Biochemist: This site on a putative methyltransferase from Pseudomonadota mixes greasy strand residues with loops rich in charge. A binder has to cover the former without stranding the latter away from water. Ours is a 72-residue minibinder.

The target sequence: MLDMPALKKFFHADTWRQSIDRFPLSGMALVDTVNQLQPRVVVDVGCGFNPFKGKIRNLVGIDIVNEHADIVCDLHDAPFKAESVDVALALGSINFGTEQHILDALAVVSRWLVPGGRLFMRGNPGQSVDPSVPIFPWSAQRVQDYGSRVGLALGGEVREETLIDAWDKPIRRLFWSYAKVGA

The starting binder: PVRIRDMSPKILRALRRALRAYEEFGLDAAGVLKALYDSIPNPDFRRIVRRLAREGLTAEEILAVIYREVFA

Here is the predicted structure of the unmutated complex.
């Protein structure tokens, strides 16, 4: 079981900065891509300060703690009906706990997606240094494997980037997308 | 008795955001109500929601009551 109180505390801490200054390039590059799909419903899972609101059309931001979300909730409790979401974003938010926690989260999002719907993801391939917030180490192999187990097909290449954090340290991130099988 | 319309601006903004999304995108009413109940740590808000549920209102009806309070 993912320790929800520990995650909420982590995302409330002063060490969690507003994401737009730290992650704008990786997230903001998706605005045109997503809008070109002309989605009727977009869900930003773990939206933080909801920086895509007003930029990506028809967006509902959800977050476990941040009041700038449209709905503050755990994704497992999110109020989206099956096959009602055209695009979902999970840009660092499905990255905590065990393999089963990751698979369960992906299954929830997969259930929301219409056939042919898209899930755009960013993952951290590193290990957690804080045992109360266990980062799950994504890899290209896991991207392929986990998608197939929850009815999501890889929508292109898994792309790795090395970014520089606010402390001038290199950080690695994986970027990929899925398409909901059964279109 | 405390009214939802007289709650803090922070609470009213949270209610309005969720209710706009609910209305615009046809979200699951029970899920929206649960999210609001769990995320707003105000005991008076939670007490009002529990009272309305005990009176037999559905999630849709409870959200309609809240809507009228925050958008009136």
């Amino acid at each position: 079981m993912l320790d929800m109180p520990a995650l909420k505390k982590f995302f409330h801490a002063d060490t969690w900065r507003q994401s737009i200054d730290r992650f704008p390039l990786s997230g903001m590059a998706l605005v045109d891509t997503v809008n070109q799909l002309q989605p009727r419903v977009v869900v930003d899972v773990g939206c933080g300060f909801n920086p895509f609101k007003g930029k990506i059309r028809n967006l509902v931001g959800i977050d476990i703690v941040n009041e700038h979300a449209d709905i503050v909730c755990d994704l497992h409790d999110a109020p989206f009906k099956a096959e009602s979401v055209d695009v979902a974003l999970a840009l660092g938010s499905i990255n905590f706990g065990t393999e089963q926690h990751i698979l369960d989260a992906l299954a929830v999002v997969s259930r929301w997606l219409v056939p042919g719907g898209r899930l755009f993801m960013r993952g951290n391939p590193g290990q957690s240094v804080d045992p109360s917030v266990p980062i799950f180490p994504w890899s290209a192999q896991r991207v392929q494997d986990y998608g197939s187990r929850v009815g999501l097909a890889l929508g292109g290449e898994v792309r790795e980037e090395t970014l520089i954090d606010a402390w001038d340290k290199p950080i690695r991130r994986l970027f990929w997308s899925y398409a909901k099988v059964g279109a | 008795p405390v009214r939802i319309r007289d709650m803090s601006p922070k609470i009213l903004r949270a209610l309005r955001r969720a209710l706009r999304a609910y209305e615009e995108f046809g979200l699951d009413a029970a899920g929206v109500l649960k999210a609001l109940y769990d995320s707003i740590p105000n005991p008076d808000f939670r007490r009002i929601v529990r009272r309305l549920a005990r009176e037999g209102l559905t999630a849709e009806e409870i959200l309609a009551v809240i809507y009228r309070e925050v958008f009136a």

Structural biologist: None of these binders has been made or assayed, so every structure and outcome is a prediction. Helix 1, helix 2 and the loop between them face the target. Substitutions are always in the binder, and each mutant is compared with the parent sequence, meaning the best design so far.

Biochemist: I can only afford mutants that improve binding. Does p.Ala18Tyr qualify?

Structural biologist: It doesn't; predicted binding goes down. Ala18, in helix 1, makes a backbone-to-backbone hydrogen bond with target Asp70. Tyrosine loses it, instead lying against target Asp70 and Ile71 and bonding to the Val72 backbone. Binder Arg17 shifts its backbone partners from target Glu67 to Ala69 and Asp70. The ring probably displaces a closely seated helix.

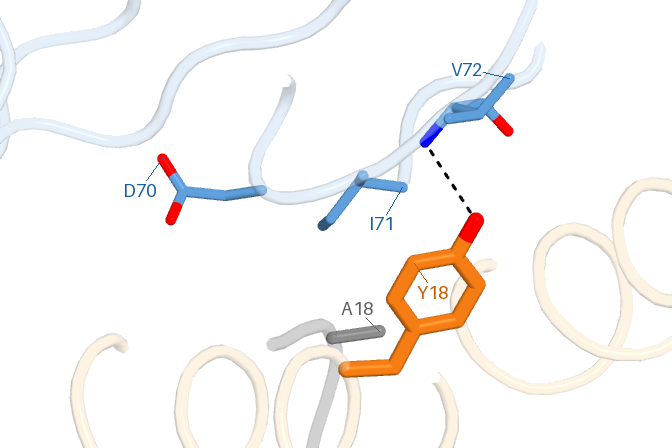
p.Ala18Tyr near target Asp70, Ile71 and Val72, with the old side chain gray, the new one orange and target residues blue. In every panel, a dashed line is a polar contact in that particular model; the text goes by what most predictions agree on, which may be fewer bonds.

Biochemist: Should I expect p.Gly31Val to boost binding?

Structural biologist: No, expect a steep decline. Gly31, in helix 2, only grazes target Asp77 and Pro79. Valine rests on Pro79, but the binder's loop loses its backbone hydrogen bonds, from Gly26 to target Lys81 and from Asp28 to Pro79. The added bulk seems to prop the loop away.

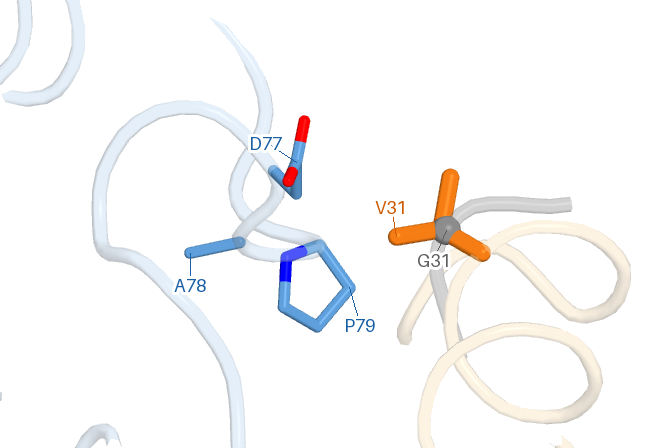
p.Gly31Val beside target Asp77, Ala78 and Pro79.

Biochemist: True or false: p.Pro1Ser + p.Lys10Arg would favor binding.

Structural biologist: True, as modelled, and this becomes the parent sequence. Position 1 has no lasting target contact either way. In helix 1, Arg10 keeps the packing and salt bridge that lysine has with target Glu67, while binder Arg17 leaves target His68. Guanidinium may pair better with the carboxylate, but neither substitution is tested alone.

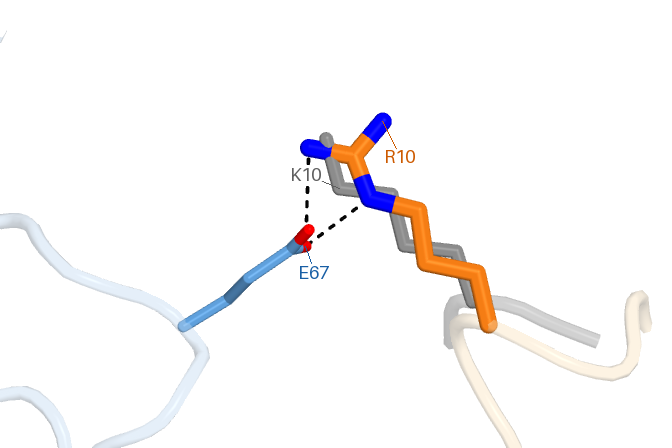
p.Lys10Arg with target Glu67.

Biochemist: Is p.Arg10Tyr + p.Lys34Glu + p.Ala35Glu predicted to be the better binder?

Structural biologist: No, far worse, with no reliable binding mode to inspect. The parent's Arg10 and Lys34 form salt bridges with target Glu67 and Asp77. Tyrosine removes one positive charge and glutamate reverses the other. Glu35 adds another acid in helix 2, where alanine skims target Ile71, Val72 and Cys73. Any of these could contribute.

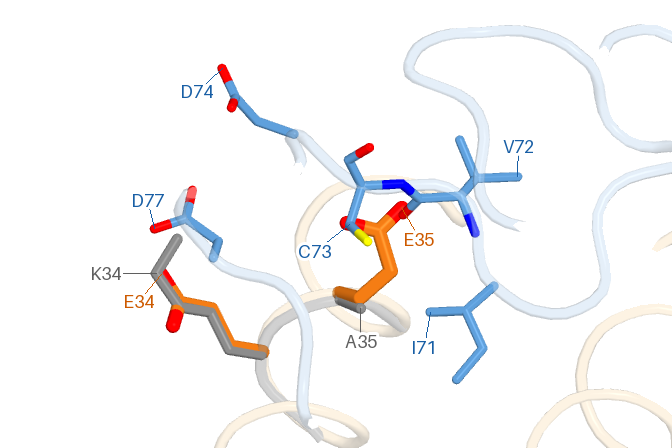
p.Lys34Glu + p.Ala35Glu overlaid on the parent's pose, with target Ile71, Val72, Cys73, Asp74 and Asp77.

Biochemist: Would p.Phe25Tyr + p.Ala35Ile + p.Pro41Lys bind any differently from the parent sequence?

Structural biologist: Yes, much more weakly by prediction, and its placement is uncertain. Phe25, ending helix 1, lies on target Asn58 and Val60, while the binder's loop residue Pro41 has no steady partner. The new hydroxyl or the bulkier Ile35 might crowd the interface, and losing proline might loosen the loop. I can't separate those effects.

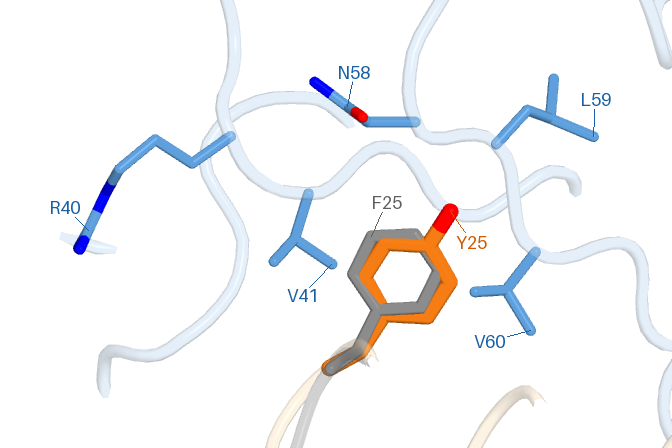
p.Phe25Tyr among target Arg40, Val41, Asn58, Leu59 and Val60.

Biochemist: If I pay only for improvements, does p.Arg10Tyr + p.Val32Tyr make the cut?

Structural biologist: It doesn't; predicted binding drops sharply, and no convincing complex emerges. Tyr10 again cannot form the salt bridge with target Glu67. Val32, in helix 2, sits against target Pro79, where a large ring may not fit.

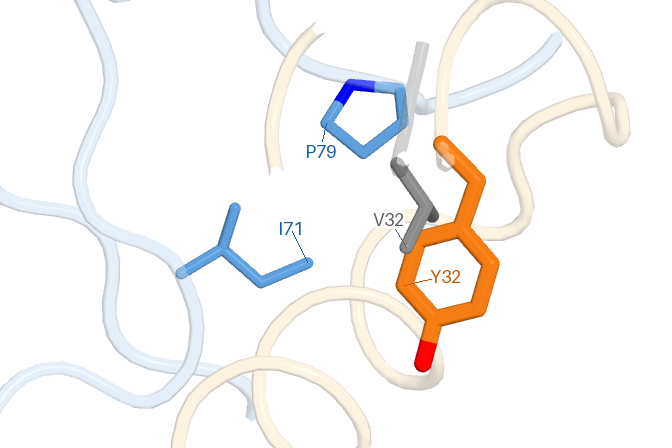
p.Val32Tyr overlaid on the parent's pose, with target Ile71 and Pro79.

Biochemist: Is a boost likely from p.Phe25Gln + p.Ala35Met?

Structural biologist: No, expect a large decline, with the arrangement unresolved. Glutamine gives up the ring that covers target Asn58 and Val60. Methionine puts a long chain where Ala35 already brushes the target. Lost packing and crowding are both plausible.

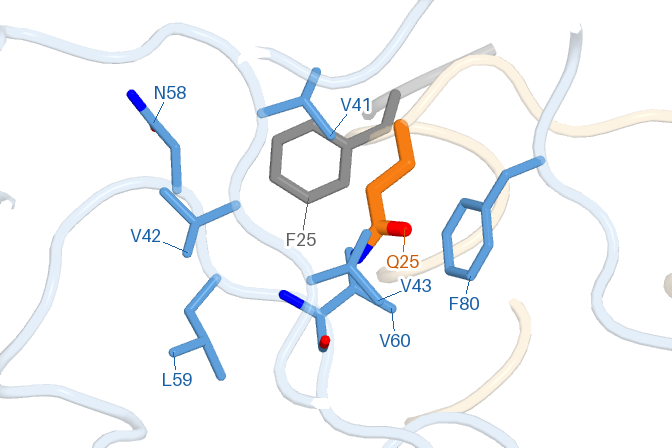
p.Phe25Gln overlaid on the parent's pose, with target Val41, Val42, Val43, Asn58, Leu59, Val60 and Phe80.

Biochemist: True or false: p.Ser39Met would favor binding over the parent sequence.

Structural biologist: False; it is predicted to disfavor binding heavily. Ser39, in helix 2, nestles against target Val72. Methionine might seem a natural partner for valine, yet this substitution alone leaves no trustworthy pose. I infer there is little room for a longer side chain.

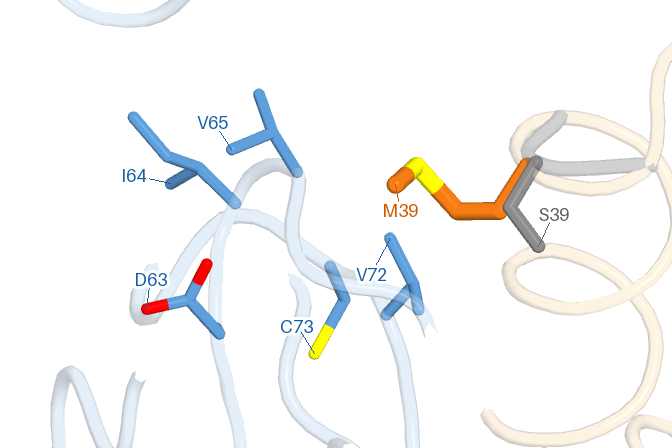
p.Ser39Met overlaid on the parent's pose, with target Asp63, Ile64, Val65, Val72 and Cys73.

Biochemist: Is p.Phe25His predicted to bind better?

Structural biologist: Yes, predicted better, so His25 joins the parent sequence. It lies on target Asn58 and Val60 just as phenylalanine does, so the contacts don't explain the gain. A smaller, more polar ring may suit a spot shared by an amide and a hydrophobic side chain.

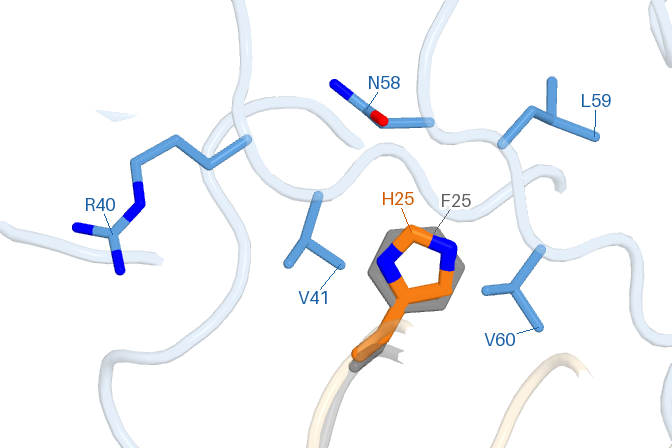
p.Phe25His among target Arg40, Val41, Asn58, Leu59 and Val60.

Biochemist: Would p.Ala14Arg change how the binder holds the target?

Structural biologist: Yes, the modelled hold is weaker. Ala14, in helix 1, has no steady target contact. Arginine reaches target Glu67 and Val72 and forms a salt bridge with Glu67, but binder Ala18 loses its backbone hydrogen bond to target Asp70. As with Tyr18, new contacts apparently fail to repay that loss.

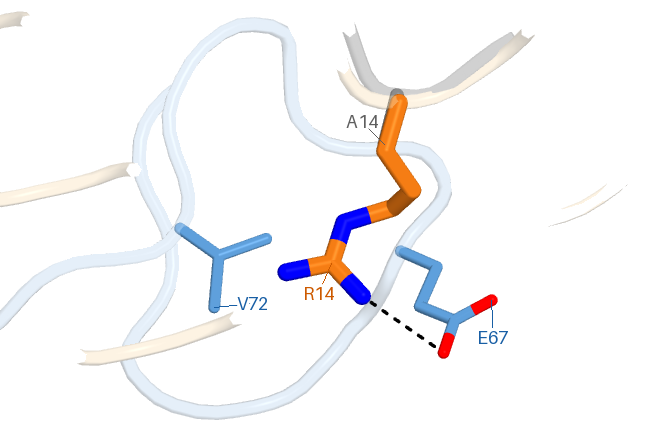
p.Ala14Arg with target Glu67 and Val72.

Biochemist: Does p.Ala14Arg + p.Leu15Val + p.Val65Arg earn a place in my budget for better binders?

Structural biologist: It does; predicted binding goes up, and all three enter the parent sequence. Arg14 again lies on target Glu67 and Val72, now without the salt bridge, and Ala18 keeps its bond to target Asp70. Positions 15, in helix 1, and 65, in helix 4, have no steady target contact before or after. Since Arg14 alone does worse, one or both presumably help indirectly, perhaps by adjusting how the helices sit.

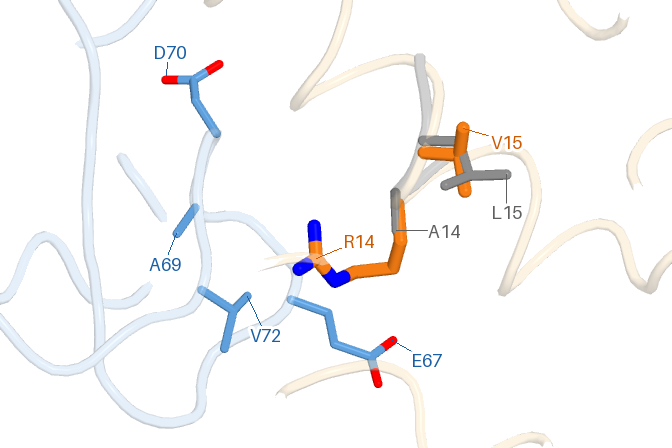
p.Ala14Arg + p.Leu15Val with target Glu67, Ala69, Asp70 and Val72.

Biochemist: Should I expect stronger binding from p.Arg14Thr + p.Val32Asp + p.Lys34Arg?

Structural biologist: No, expect much weaker binding, with no dependable model of the complex. Threonine lacks Arg14's reach toward target Glu67 and Val72. Aspartate puts a charge where Val32 meets the nonpolar ring of target Pro79. Arg34 keeps the charge that pairs with target Asp77, so it looks mildest, though nothing isolates it.

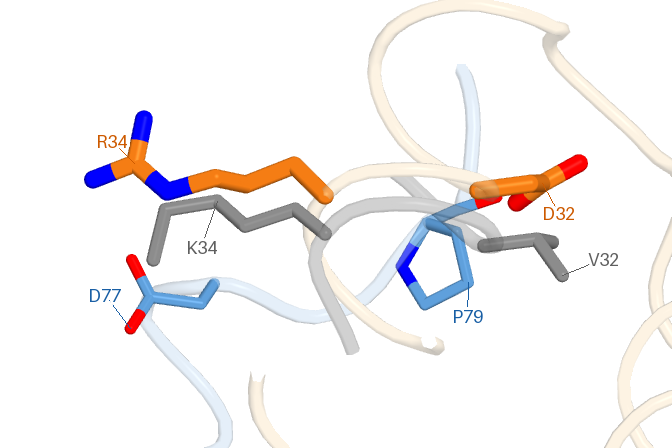
p.Val32Asp + p.Lys34Arg overlaid on the parent's pose, with target Asp77 and Pro79.

Biochemist: True or false: p.Gly31Glu would favor binding.

Structural biologist: False; the prediction is strongly unfavorable. Glutamate presses on target Pro79, which glycine scarcely meets. Binder Gly26 and Asp28 lose their hold on target Lys81, and Lys34 loses its salt bridge to target Asp77. Repulsion from Asp77 may contribute, but neutral valine also does badly, which points to size.

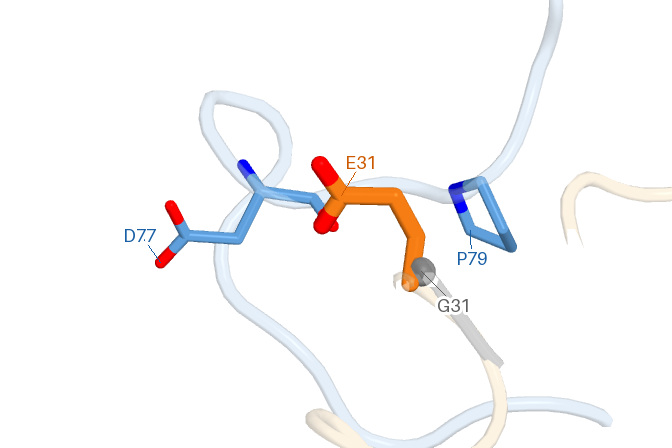
p.Gly31Glu beside target Asp77 and Pro79.

Biochemist: Is p.Ala18Phe + p.Gly31Asn predicted to beat the parent sequence?

Structural biologist: No, it is predicted far worse and finds no clear seat. Both substitutions enlarge small residues, Ala18 at its backbone bond with target Asp70 and Gly31 next to target Pro79. Crowding would fit the single mutants at both positions.

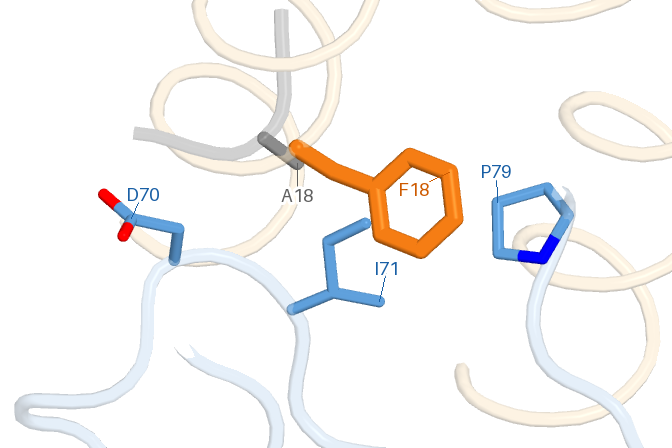
p.Ala18Phe near target Asp70, Ile71 and Pro79.

Biochemist: Would p.Arg14Trp + p.Ala18Leu bind any differently?

Structural biologist: Yes, far more weakly in the prediction, with no credible pose. Tryptophan puts a rigid ring where flexible Arg14 lies over target Glu67 and Val72. Leucine adds bulk a helical turn away, where Ala18 bonds to target Asp70. Either might lift helix 1 off the surface.

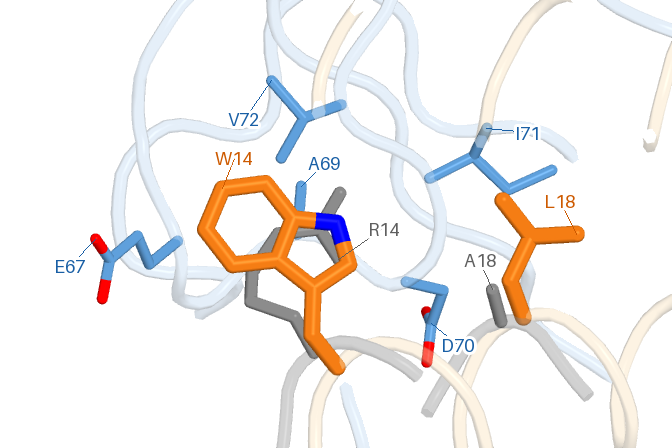
p.Arg14Trp + p.Ala18Leu with target Glu67, Ala69, Asp70, Ile71 and Val72.

Biochemist: With money only for gains, should I order p.Arg14Met + p.Leu27Glu + p.Asp28Glu?

Structural biologist: No; computed binding falls a long way, and the pose is undetermined. In the parent's loop, Leu27 packs against target Ile71, Pro79 and Phe80, a hydrophobic patch where a carboxylate would probably be costly. Glu28 lengthens a residue that touches target Lys81 and bonds to the Pro79 backbone, and Met14 removes a positive charge near target Glu67. I suspect Glu27 most, without proof.

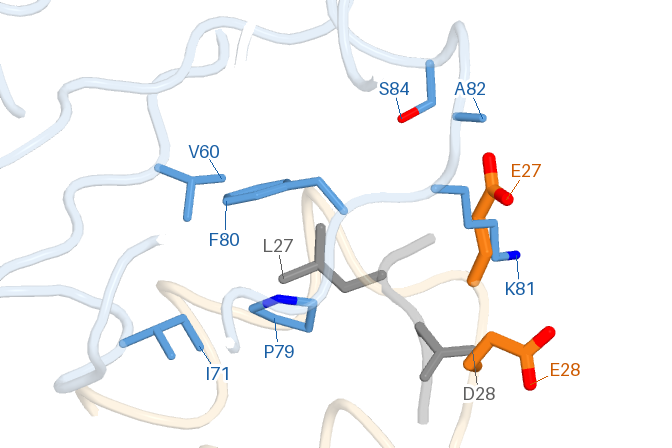
p.Leu27Glu + p.Asp28Glu overlaid on the parent's pose, with target Val60, Ile71, Pro79, Phe80, Lys81, Ala82 and Ser84.

Biochemist: Should I expect p.His25Ile + p.Val32Leu to boost binding?

Structural biologist: No, expect a severe decline, again without a well-defined complex. Isoleucine replaces the flat ring on target Asn58 and Val60 with a branched chain, and leucine enlarges the residue against target Pro79. Both are hydrophobic, so shape may be the trouble, though I can't say at which position.

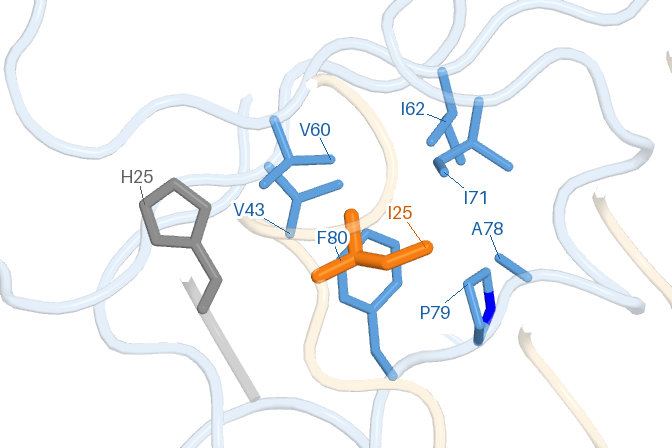
p.His25Ile overlaid on the parent's pose, with target Val43, Val60, Ile62, Ile71, Ala78, Pro79 and Phe80.

Biochemist: Which design comes out best overall?

Structural biologist: The one carrying p.Pro1Ser + p.Lys10Arg + p.Ala14Arg + p.Leu15Val + p.Phe25His + p.Val65Arg. It is predicted to bind far better than the starting binder, with a confidently modelled interface.

Its sequence: SVRIRDMSPRILRRVRRALRAYEEHGLDAAGVLKALYDSIPNPDFRRIVRRLAREGLTAEEILARIYREVFA

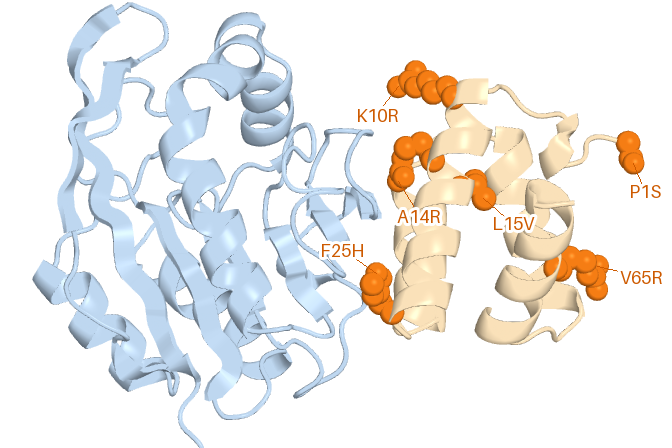
The final complex, with the target pale blue, the binder pale orange and side chains that differ from the start as orange spheres.

Biochemist: So what does this target want from a binder?

Structural biologist: The predictions favor a close fit that preserves backbone hydrogen bonds, from binder Arg17, Ala18, Gly26 and Asp28 to target Glu67, Asp70, Lys81 and Pro79, respectively. They favor positive charges at binder positions 10 and 34, facing target Glu67 and Asp77. Nonpolar contact comes from Leu27 on target Ile71, Pro79 and Phe80, Val32 on Pro79, and Ala21 on Val60. At position 25, histidine is preferred to phenylalanine against target Asn58 and Val60. Arg14 is favored only in the company of Val15 and Arg65.

Avoid enlarging binder Ala18, Gly31 or Ser39, each of which does worse with a bigger residue as the sole change. Be wary of bulk at 32 and 35 and of acids at 27, 32 and 34, although that evidence comes only from combined substitutions. Above all, the predictions disfavor gaining a side-chain contact at the price of a backbone hydrogen bond.